Scientist: The surface this binder covers is a patch of strands and flanking loops on a DNA ligase D-like 3'-phosphoesterase domain-containing protein.

The target's sequence is: MSLDEYQRLRDFTKSPEPKGSTKKSAGSIFVVHEHHATHLHYDLRLEMGGVLRSWAVPKEPPEKEGVKRLAIQTEDHPLEYADFEGTIPEGMYGAGAVRIWDKGEFSLEEEKEDRLLFLLKGRKLIGRYALIKTKFKGKDSWLLFKRKP

The starting 65-residue minibinder is: QNPPGEFDYEFIDRIFGLAPEVARLKAEGNFDEARKVEDRIRQLAKDHPDEDMRTFALFLLSLYQ

The two are predicted to dock like this:
């Protein structure tokens, strides 16, 4: 896991986003950013291995069982991004307003190359969740849903 | 045929086959061809009866524009 792609895509002389560095962390957090870009979407970020592993979700992540979302894995983000809110300037990668939609504790239950099972303790997202890689042509695509307890 | 209340998997796979081509064509300097692919995706979305599928197509396109 590295921040190379995150830093490569950005111009920190113009963007308010943190440049960041890989950091040791004492806990595990998640954040969901509401991103008012060209197309409104939600970014689910999970603290793993000193970075925020990240997925773009086209609609609100599911608060209830029986709702499934396609999610596109994106570049890892620095831990400092968990508290980021602001406007990324027009013309830049990911331009638009970024707000925290949900935030809380994350606990990993299972990690495989094609599957993550985890627990979320947020204000909106509470309970057991899954991210499962799809078989679609896009190898960065995953299925996000709330599991039964 | 897709089961009721589930994803249209053929449509999704089709969009995944098209959207990354936009970025690739732009990187090669083929801006006219990239625009044709963007318009194709927009038309496929417009023609799809399911709002969730339309939302997905436009969302995925936006990630590669």
């Amino acid at each position: 896991m590295s921040l190379d792609e995150y830093q490569r895509l950005r111009d920190f002389t113009k963007s308010p986003e943190p440049k960041g560095s890989t950091k040791k962390s004492a806990g595990s957090i998640f954040v969901v950013h509401e991103h008012h870009a060209t197309h409104l979407h939600y970014d689910l970020r999970l603290e793993m291995g000193g970075v925020l592993r990240s997925w773009a979700v086209p609609k609100e992540p599911p608060e209830k069982e029986g709702v499934k979302r396609l999610a596109i894995q994106t570049e890892d983000h620095p831990l400092e991004y968990a508290d980021f809110e602001g406007t990324i300037p027009e013309g830049m990668y990911g331009a638009g307003a970024v707000r925290i939609w949900d935030k809380g504790e994350f606990s990993l239950e299972e990690e495989k190359e094609d599957r993550l099972l985890f627990l979320l303790k947020g204000r909106k997202l509470i309970g057991r969740y899954a991210l499962i890689k799809t078989k679609f042509k896009g190898k960065d695509s995953w299925l996000l849903f709330k599991r039964k307890p | 045929q897709n089961p009721p209340g589930e994803f249209d998997y053929e449509f999704i796979d089709r969009i995944f086959g098209l959207a990354p081509e936009v970025a690739r064509l732009k990187a090669e300097g083929n801006f006219d061809e990239a625009r044709k692919v963007e318009d194709r995706i927009r038309q496929l979305a417009k023609d799809h009866p399911d709002e969730d599928m339309r939302t997905f197509a436009l969302f995925l396109l936006s990630l590669y524009q």

Colleague: All structures and binding effects here are predictions, not experimental findings. Each design makes swaps in the incumbent, the best binder so far, and they carry forward only if it takes over.

Scientist: Binder Thr55 touches target Lys59, and binder Leu60 touches target Ile72. Is p.Thr55Met with p.Leu60Tyr deleterious to binding?

Colleague: Yes, it's predicted to be deleterious. The binder can't be placed reliably, so contacts offer no explanation.

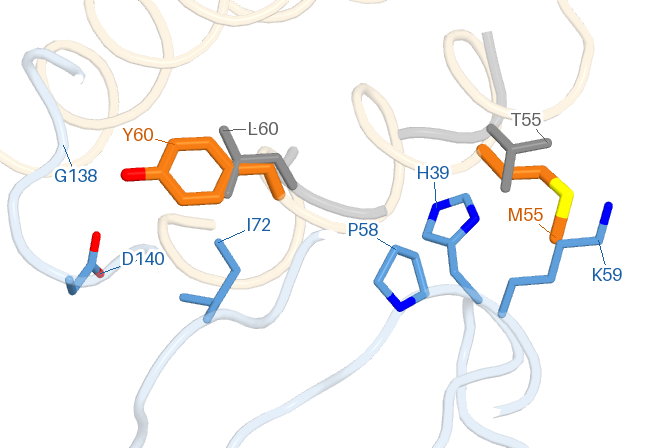
Swaps p.Thr55Met and p.Leu60Tyr near target Lys59 and Ile72, with old side chains gray, new ones orange and target residues blue. Here and below, any dashes link polar atoms that lie close in one sampled model; only those that persist from model to model count as bonds in the text.

Scientist: Binder Asp52 forms a salt bridge with target Lys59. Does p.Asp52Glu, with p.Leu60Val beside target Ile72, improve binding, or is it a liability?

Colleague: It's a predicted liability. The pose is uncertain, though side-chain length may matter at either site.

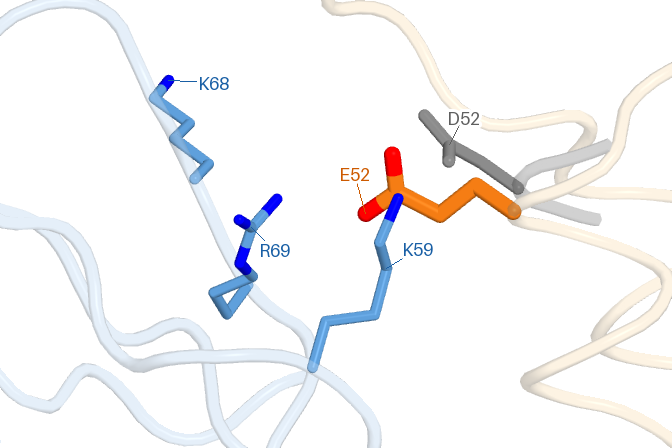
Swap p.Asp52Glu near target Lys59 and Arg69.

Scientist: Binder Leu58 grazes target His39, while binder Phe59 nestles among target His39, His41, Ala56, Val57, Pro58 and Ile72. What would you expect from p.Leu58Lys with p.Phe59Tyr?

Colleague: Expect much weaker binding. No dependable pose emerges; perhaps that niche can't accommodate a hydroxyl, though the lysine may contribute.

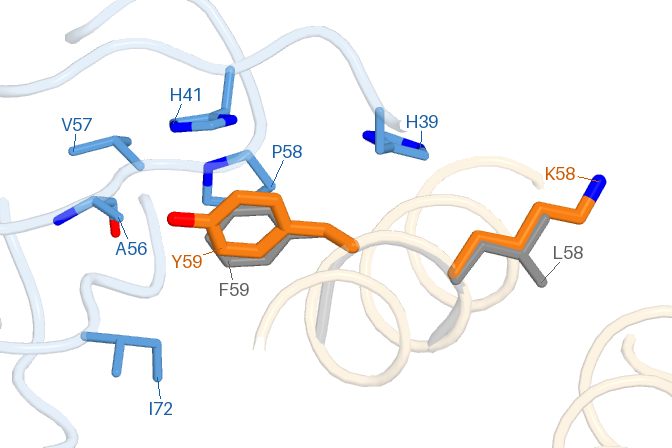
Swaps p.Leu58Lys and p.Phe59Tyr, overlaid on the earlier pose, near target His39, His41 and Pro58.

Scientist: Could p.Leu60Lys alone, at the contact with target Ile72, boost affinity?

Colleague: No, it's predicted to reduce binding, and the placement is unsure. Every replacement here accompanies a loss, suggesting that leucine's shape and nonpolar character both suit the spot.

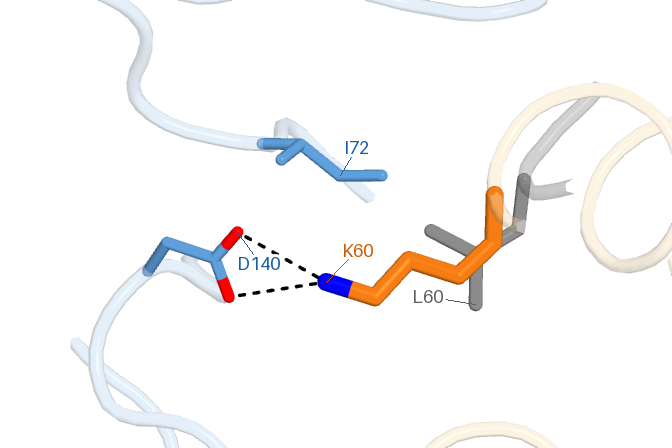
Swap p.Leu60Lys near target Ile72 and Asp140.

Scientist: In helix 1, binder Phe16 meets target Ile72, Phe136, Gly138 and Ser141. Is p.Phe16Met deleterious?

Colleague: No, it's modelled as advantageous and becomes the incumbent. Methionine trades target Gly138 for Lys137, and its flexibility may suit that loop. Elsewhere, binder Leu58 replaces Phe59 against target His39, and binder Leu63 gains target Ala56.

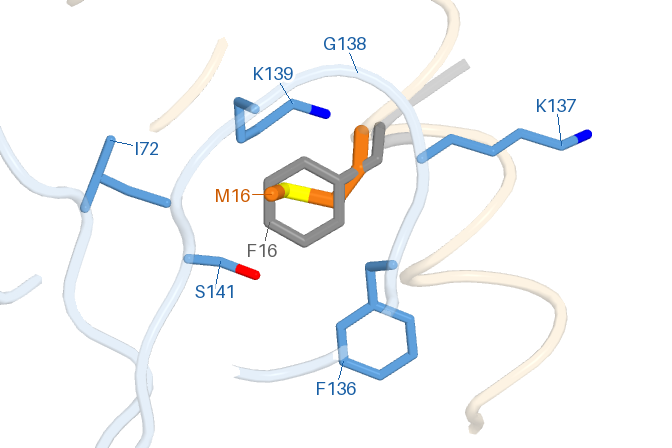
Swap p.Phe16Met near target Ile72, Phe136 and Lys137.

Scientist: Binder Ile12 lies against target Leu70 and Phe136, while binder Tyr64 has no lasting partner. Does p.Ile12Ala with p.Tyr64Phe help or hurt?

Colleague: It's a large predicted liability. The pose is unresolved, but alanine plausibly leaves those hydrophobic target residues poorly covered.

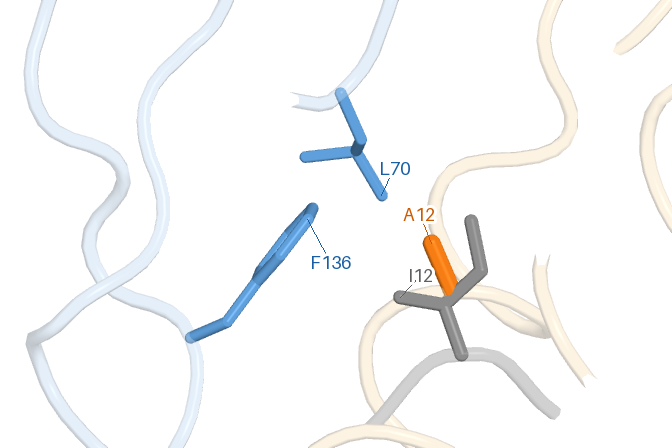
Swap p.Ile12Ala near target Leu70 and Phe136.

Scientist: Binder Pro20 lacks a steady contact, and binder Phe56 touches target Leu70. What should I expect from p.Pro20Ile with p.Phe56Tyr?

Colleague: Expect much stronger binding; this is the new incumbent. Binder Ile20 reaches target Lys137. Binder Tyr56 adds target Pro58, Lys59 and Arg69 and hydrogen-bonds to Leu70's backbone, while binder Asp52 gains a salt bridge to target Arg69. Either swap could drive the gain, which comes despite binder Met16 leaving target Ile72 and Phe136.

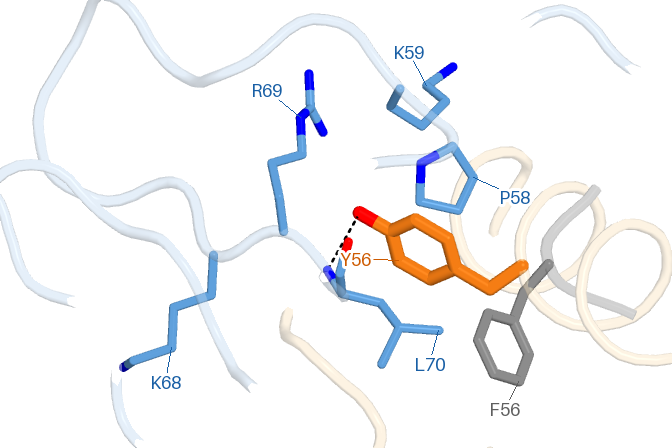
Swap p.Phe56Tyr near target Pro58, Arg69 and Leu70.

Scientist: Binder Met16 now touches target Lys137, and binder Phe59 touches target His41, Ala56 and Pro58. Could p.Met16Glu with p.Phe59Tyr boost affinity?

Colleague: No, predicted binding drops sharply, without a trustworthy pose. Tyrosine is again suspect, but burying glutamate's charge could also be costly.

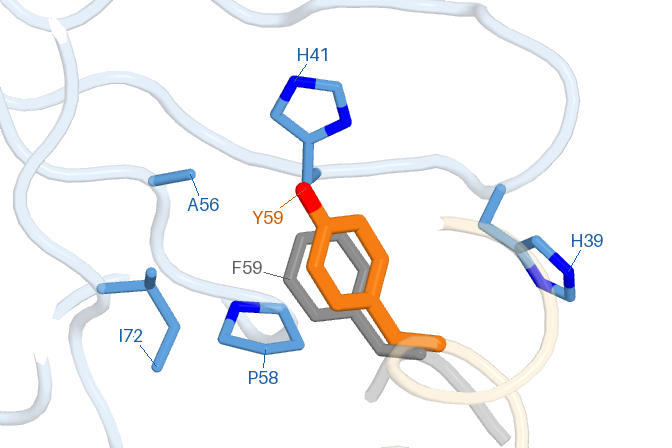
Swap p.Phe59Tyr, overlaid on the earlier pose, near target His41, Ala56 and Pro58.

Scientist: Binder Asp52 pairs with target Lys59 and Arg69, and binder Thr55 touches that lysine. Is p.Asp52Glu with p.Thr55Asn deleterious?

Colleague: Yes, severely so in the prediction. Binder Asn55 hydrogen-bonds to target His39, but binder Glu52 only skims its former partners. The charge is unchanged, so the salt bridges may depend on aspartate's shorter reach.

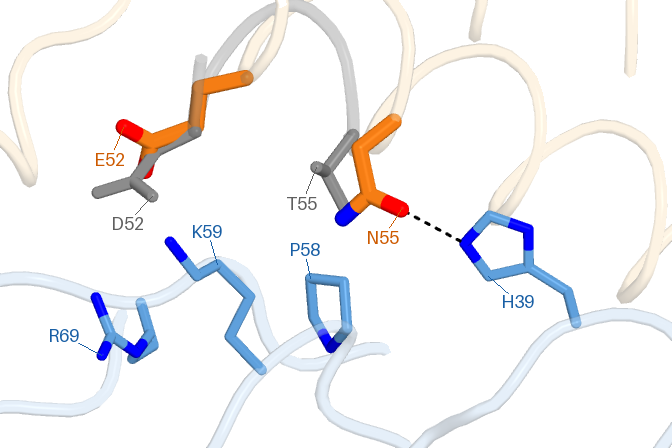
Swaps p.Asp52Glu and p.Thr55Asn near target His39, Lys59 and Arg69.

Scientist: Binder Glu51 forms a salt bridge with target Lys59, and binder Tyr56 bonds to target Leu70's backbone. Is p.Glu51Asp with p.Tyr56Asn an improvement or a liability?

Colleague: Neither; it's computed as neutral, so the incumbent stays. Aspartate keeps the bridge, while asparagine keeps only the packing against target Leu70. The tyrosine's ring and hydrogen bond therefore look dispensable.

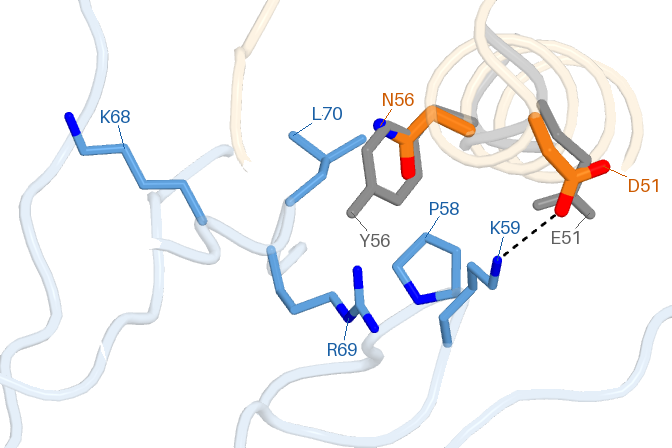
Swaps p.Glu51Asp and p.Tyr56Asn near target Lys59 and Leu70.

Scientist: Binder Leu63 touches target Ile72, and binder Tyr56 spans target Pro58, Lys59, Arg69 and Leu70. What would you expect from p.Tyr56Thr with p.Leu63Phe?

Colleague: Expect stronger binding, making this the incumbent. Threonine retains target Pro58 and Leu70, while phenylalanine covers target Ile72 and Thr74. Binder Met16 also gains target Leu70, Phe136 and Ser141. A smaller residue beside a larger one may seat helix 3 better.

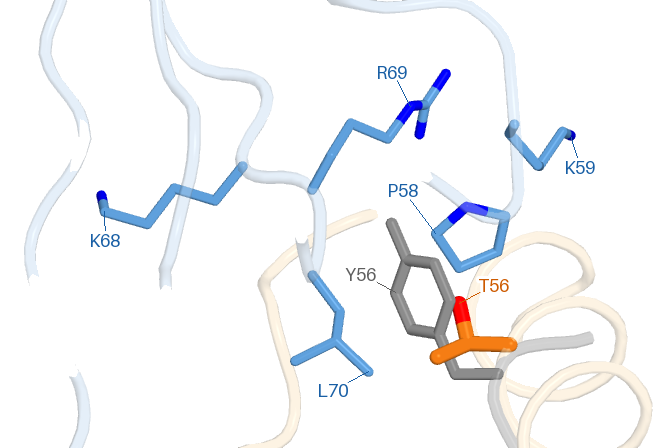
Swap p.Tyr56Thr near target Pro58 and Leu70.

Scientist: Binder Ser62 touches target His39. Could p.Ser62Trp boost affinity alongside p.Phe63Leu, which removes the ring over target Ile72 and Thr74?

Colleague: No, predicted binding stays level. Tryptophan adds target Thr38 and His41, while leucine loses target Thr74, so the effects may cancel.

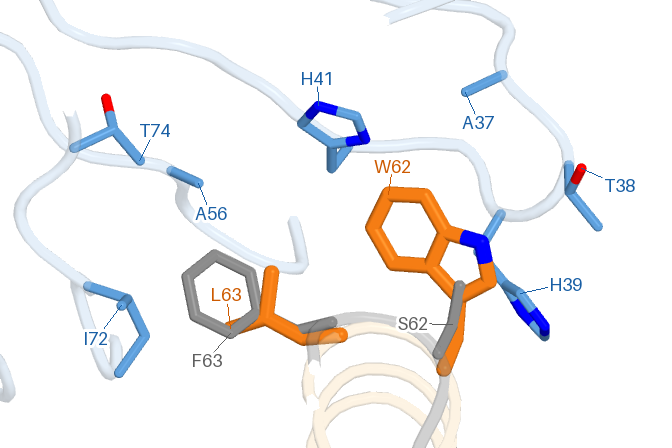
Swaps p.Ser62Trp and p.Phe63Leu near target His39, Ile72 and Thr74.

Scientist: Binder Tyr9 touches target Phe136 and Leu143. Binder Asp13 meets target Phe136 and holds Lys137 by a salt bridge and a backbone hydrogen bond. Is p.Tyr9Ile with p.Asp13Pro deleterious?

Colleague: Yes, modelled binding weakens. Isoleucine merely brushes target Phe136, and proline keeps that contact but forfeits the bonds to target Lys137. Those losses may explain it, and proline may also strain helix 1.

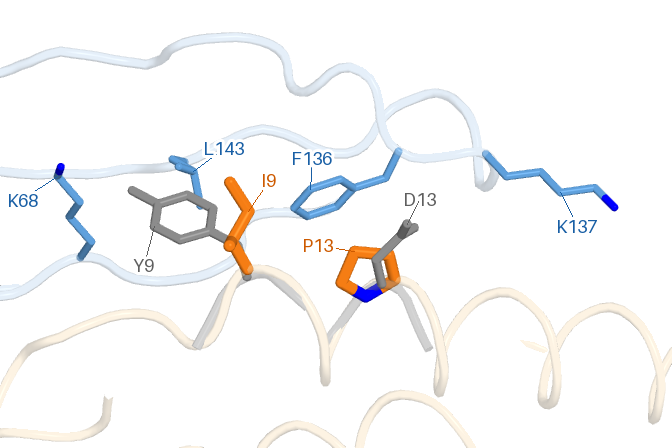
Swaps p.Tyr9Ile and p.Asp13Pro near target Phe136, Lys137 and Leu143.

Scientist: Does p.Tyr9His at that same site, with p.Thr55Tyr beside target Lys59, help or hurt?

Colleague: Neither; it's predicted to be neutral. Histidine loses target Leu143, while the new tyrosine adds target His39 and Pro58 and hydrogen-bonds to Leu40's backbone. Gains and losses may balance.

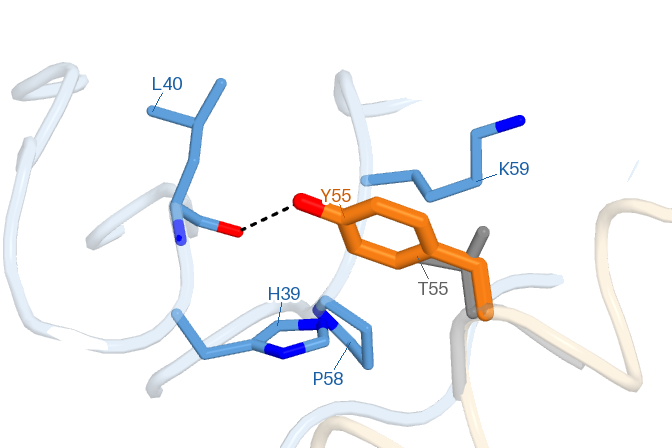
Swap p.Thr55Tyr near target His39, Leu40 and Pro58.

Scientist: And what about p.Tyr9Phe, over target Phe136 and Leu143, with p.Ser62Glu beside target His39?

Colleague: Expect roughly unchanged binding. Phenylalanine keeps both partners, suggesting the hydroxyl is unnecessary, and glutamate adds target Thr38 without evident benefit.

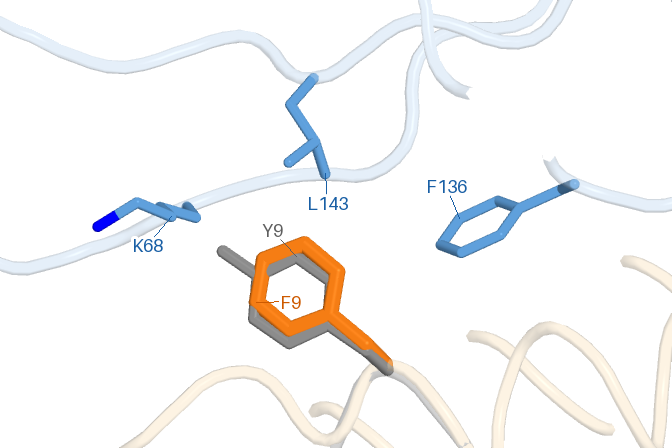
Swap p.Tyr9Phe near target Phe136 and Leu143.

Scientist: Binder Leu58 only grazes target His39 in the incumbent. Could p.Leu58Gln boost affinity?

Colleague: No, computed binding stays level. Glutamine makes the same faint contact, consistent with a peripheral position. Binder Glu51 loses its bridge to target Lys59 at no apparent cost.

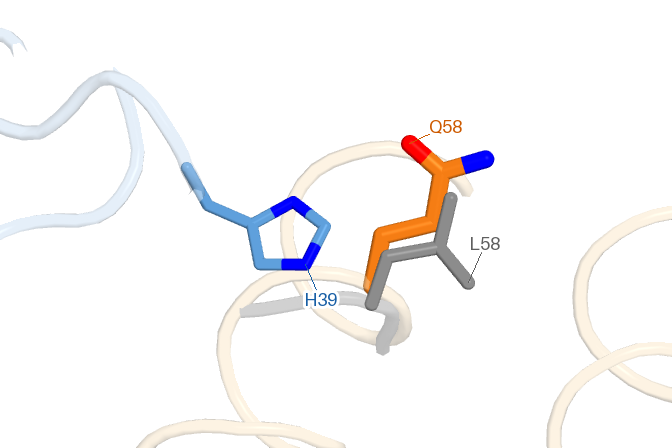
Swap p.Leu58Gln near target His39.

Scientist: Binder Phe59 still sits against target His41, Ala56 and Pro58. Is p.Phe59Asn deleterious?

Colleague: Yes, the predicted loss is large. Asparagine finds no stable partner, the binder shifts, and its Phe63 leaves target Thr74. A small polar group apparently can't replace the ring as an anchor.

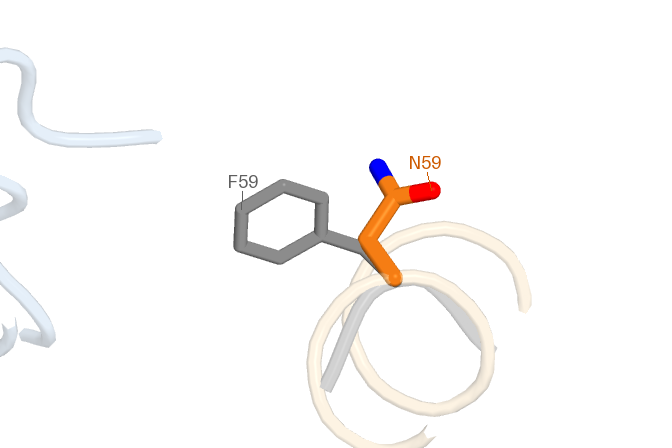
Swap p.Phe59Asn, with the old binder overlaid on the new pose.

Scientist: Which design is best overall?

Colleague: The one carrying p.Phe16Met, p.Pro20Ile, p.Phe56Thr and p.Leu63Phe. It's predicted to bind far better than the start, with a confidently modelled interface.

Its sequence is: QNPPGEFDYEFIDRIMGLAIEVARLKAEGNFDEARKVEDRIRQLAKDHPDEDMRTTALFLLSFYQ

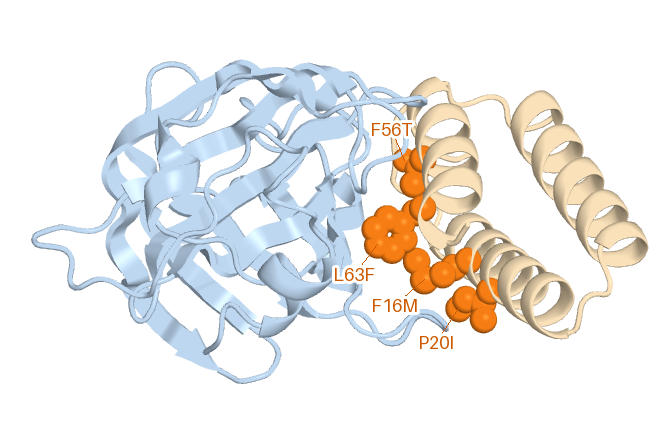
The final complex, with the target pale blue, the binder pale orange and side chains differing from the start as orange spheres.

Scientist: So what does this target want from a binder?

Colleague: The predictions favor nonpolar packing flanked by acidic residues. On binder helix 3, that means Phe59 against target His41, Ala56 and Pro58, Leu60 against target Leu70, and Asp52 pairing with target Lys59 and Arg69. Binder Thr56 and Phe63 are favored together.

Binder Phe7, a ring at position 9, Ile12 and flexible Met16 gather around target Phe136, while binder Asp13 and Ile20 engage target Lys137. Binder positions 51, 58 and 62 appear more forgiving.

The predictions argue most directly against asparagine at binder position 59 and lysine at 60. Tyrosine at 59, alanine at 12, proline at 13 and glutamate at 16 or 52 also look worth avoiding, though that evidence comes only from paired swaps.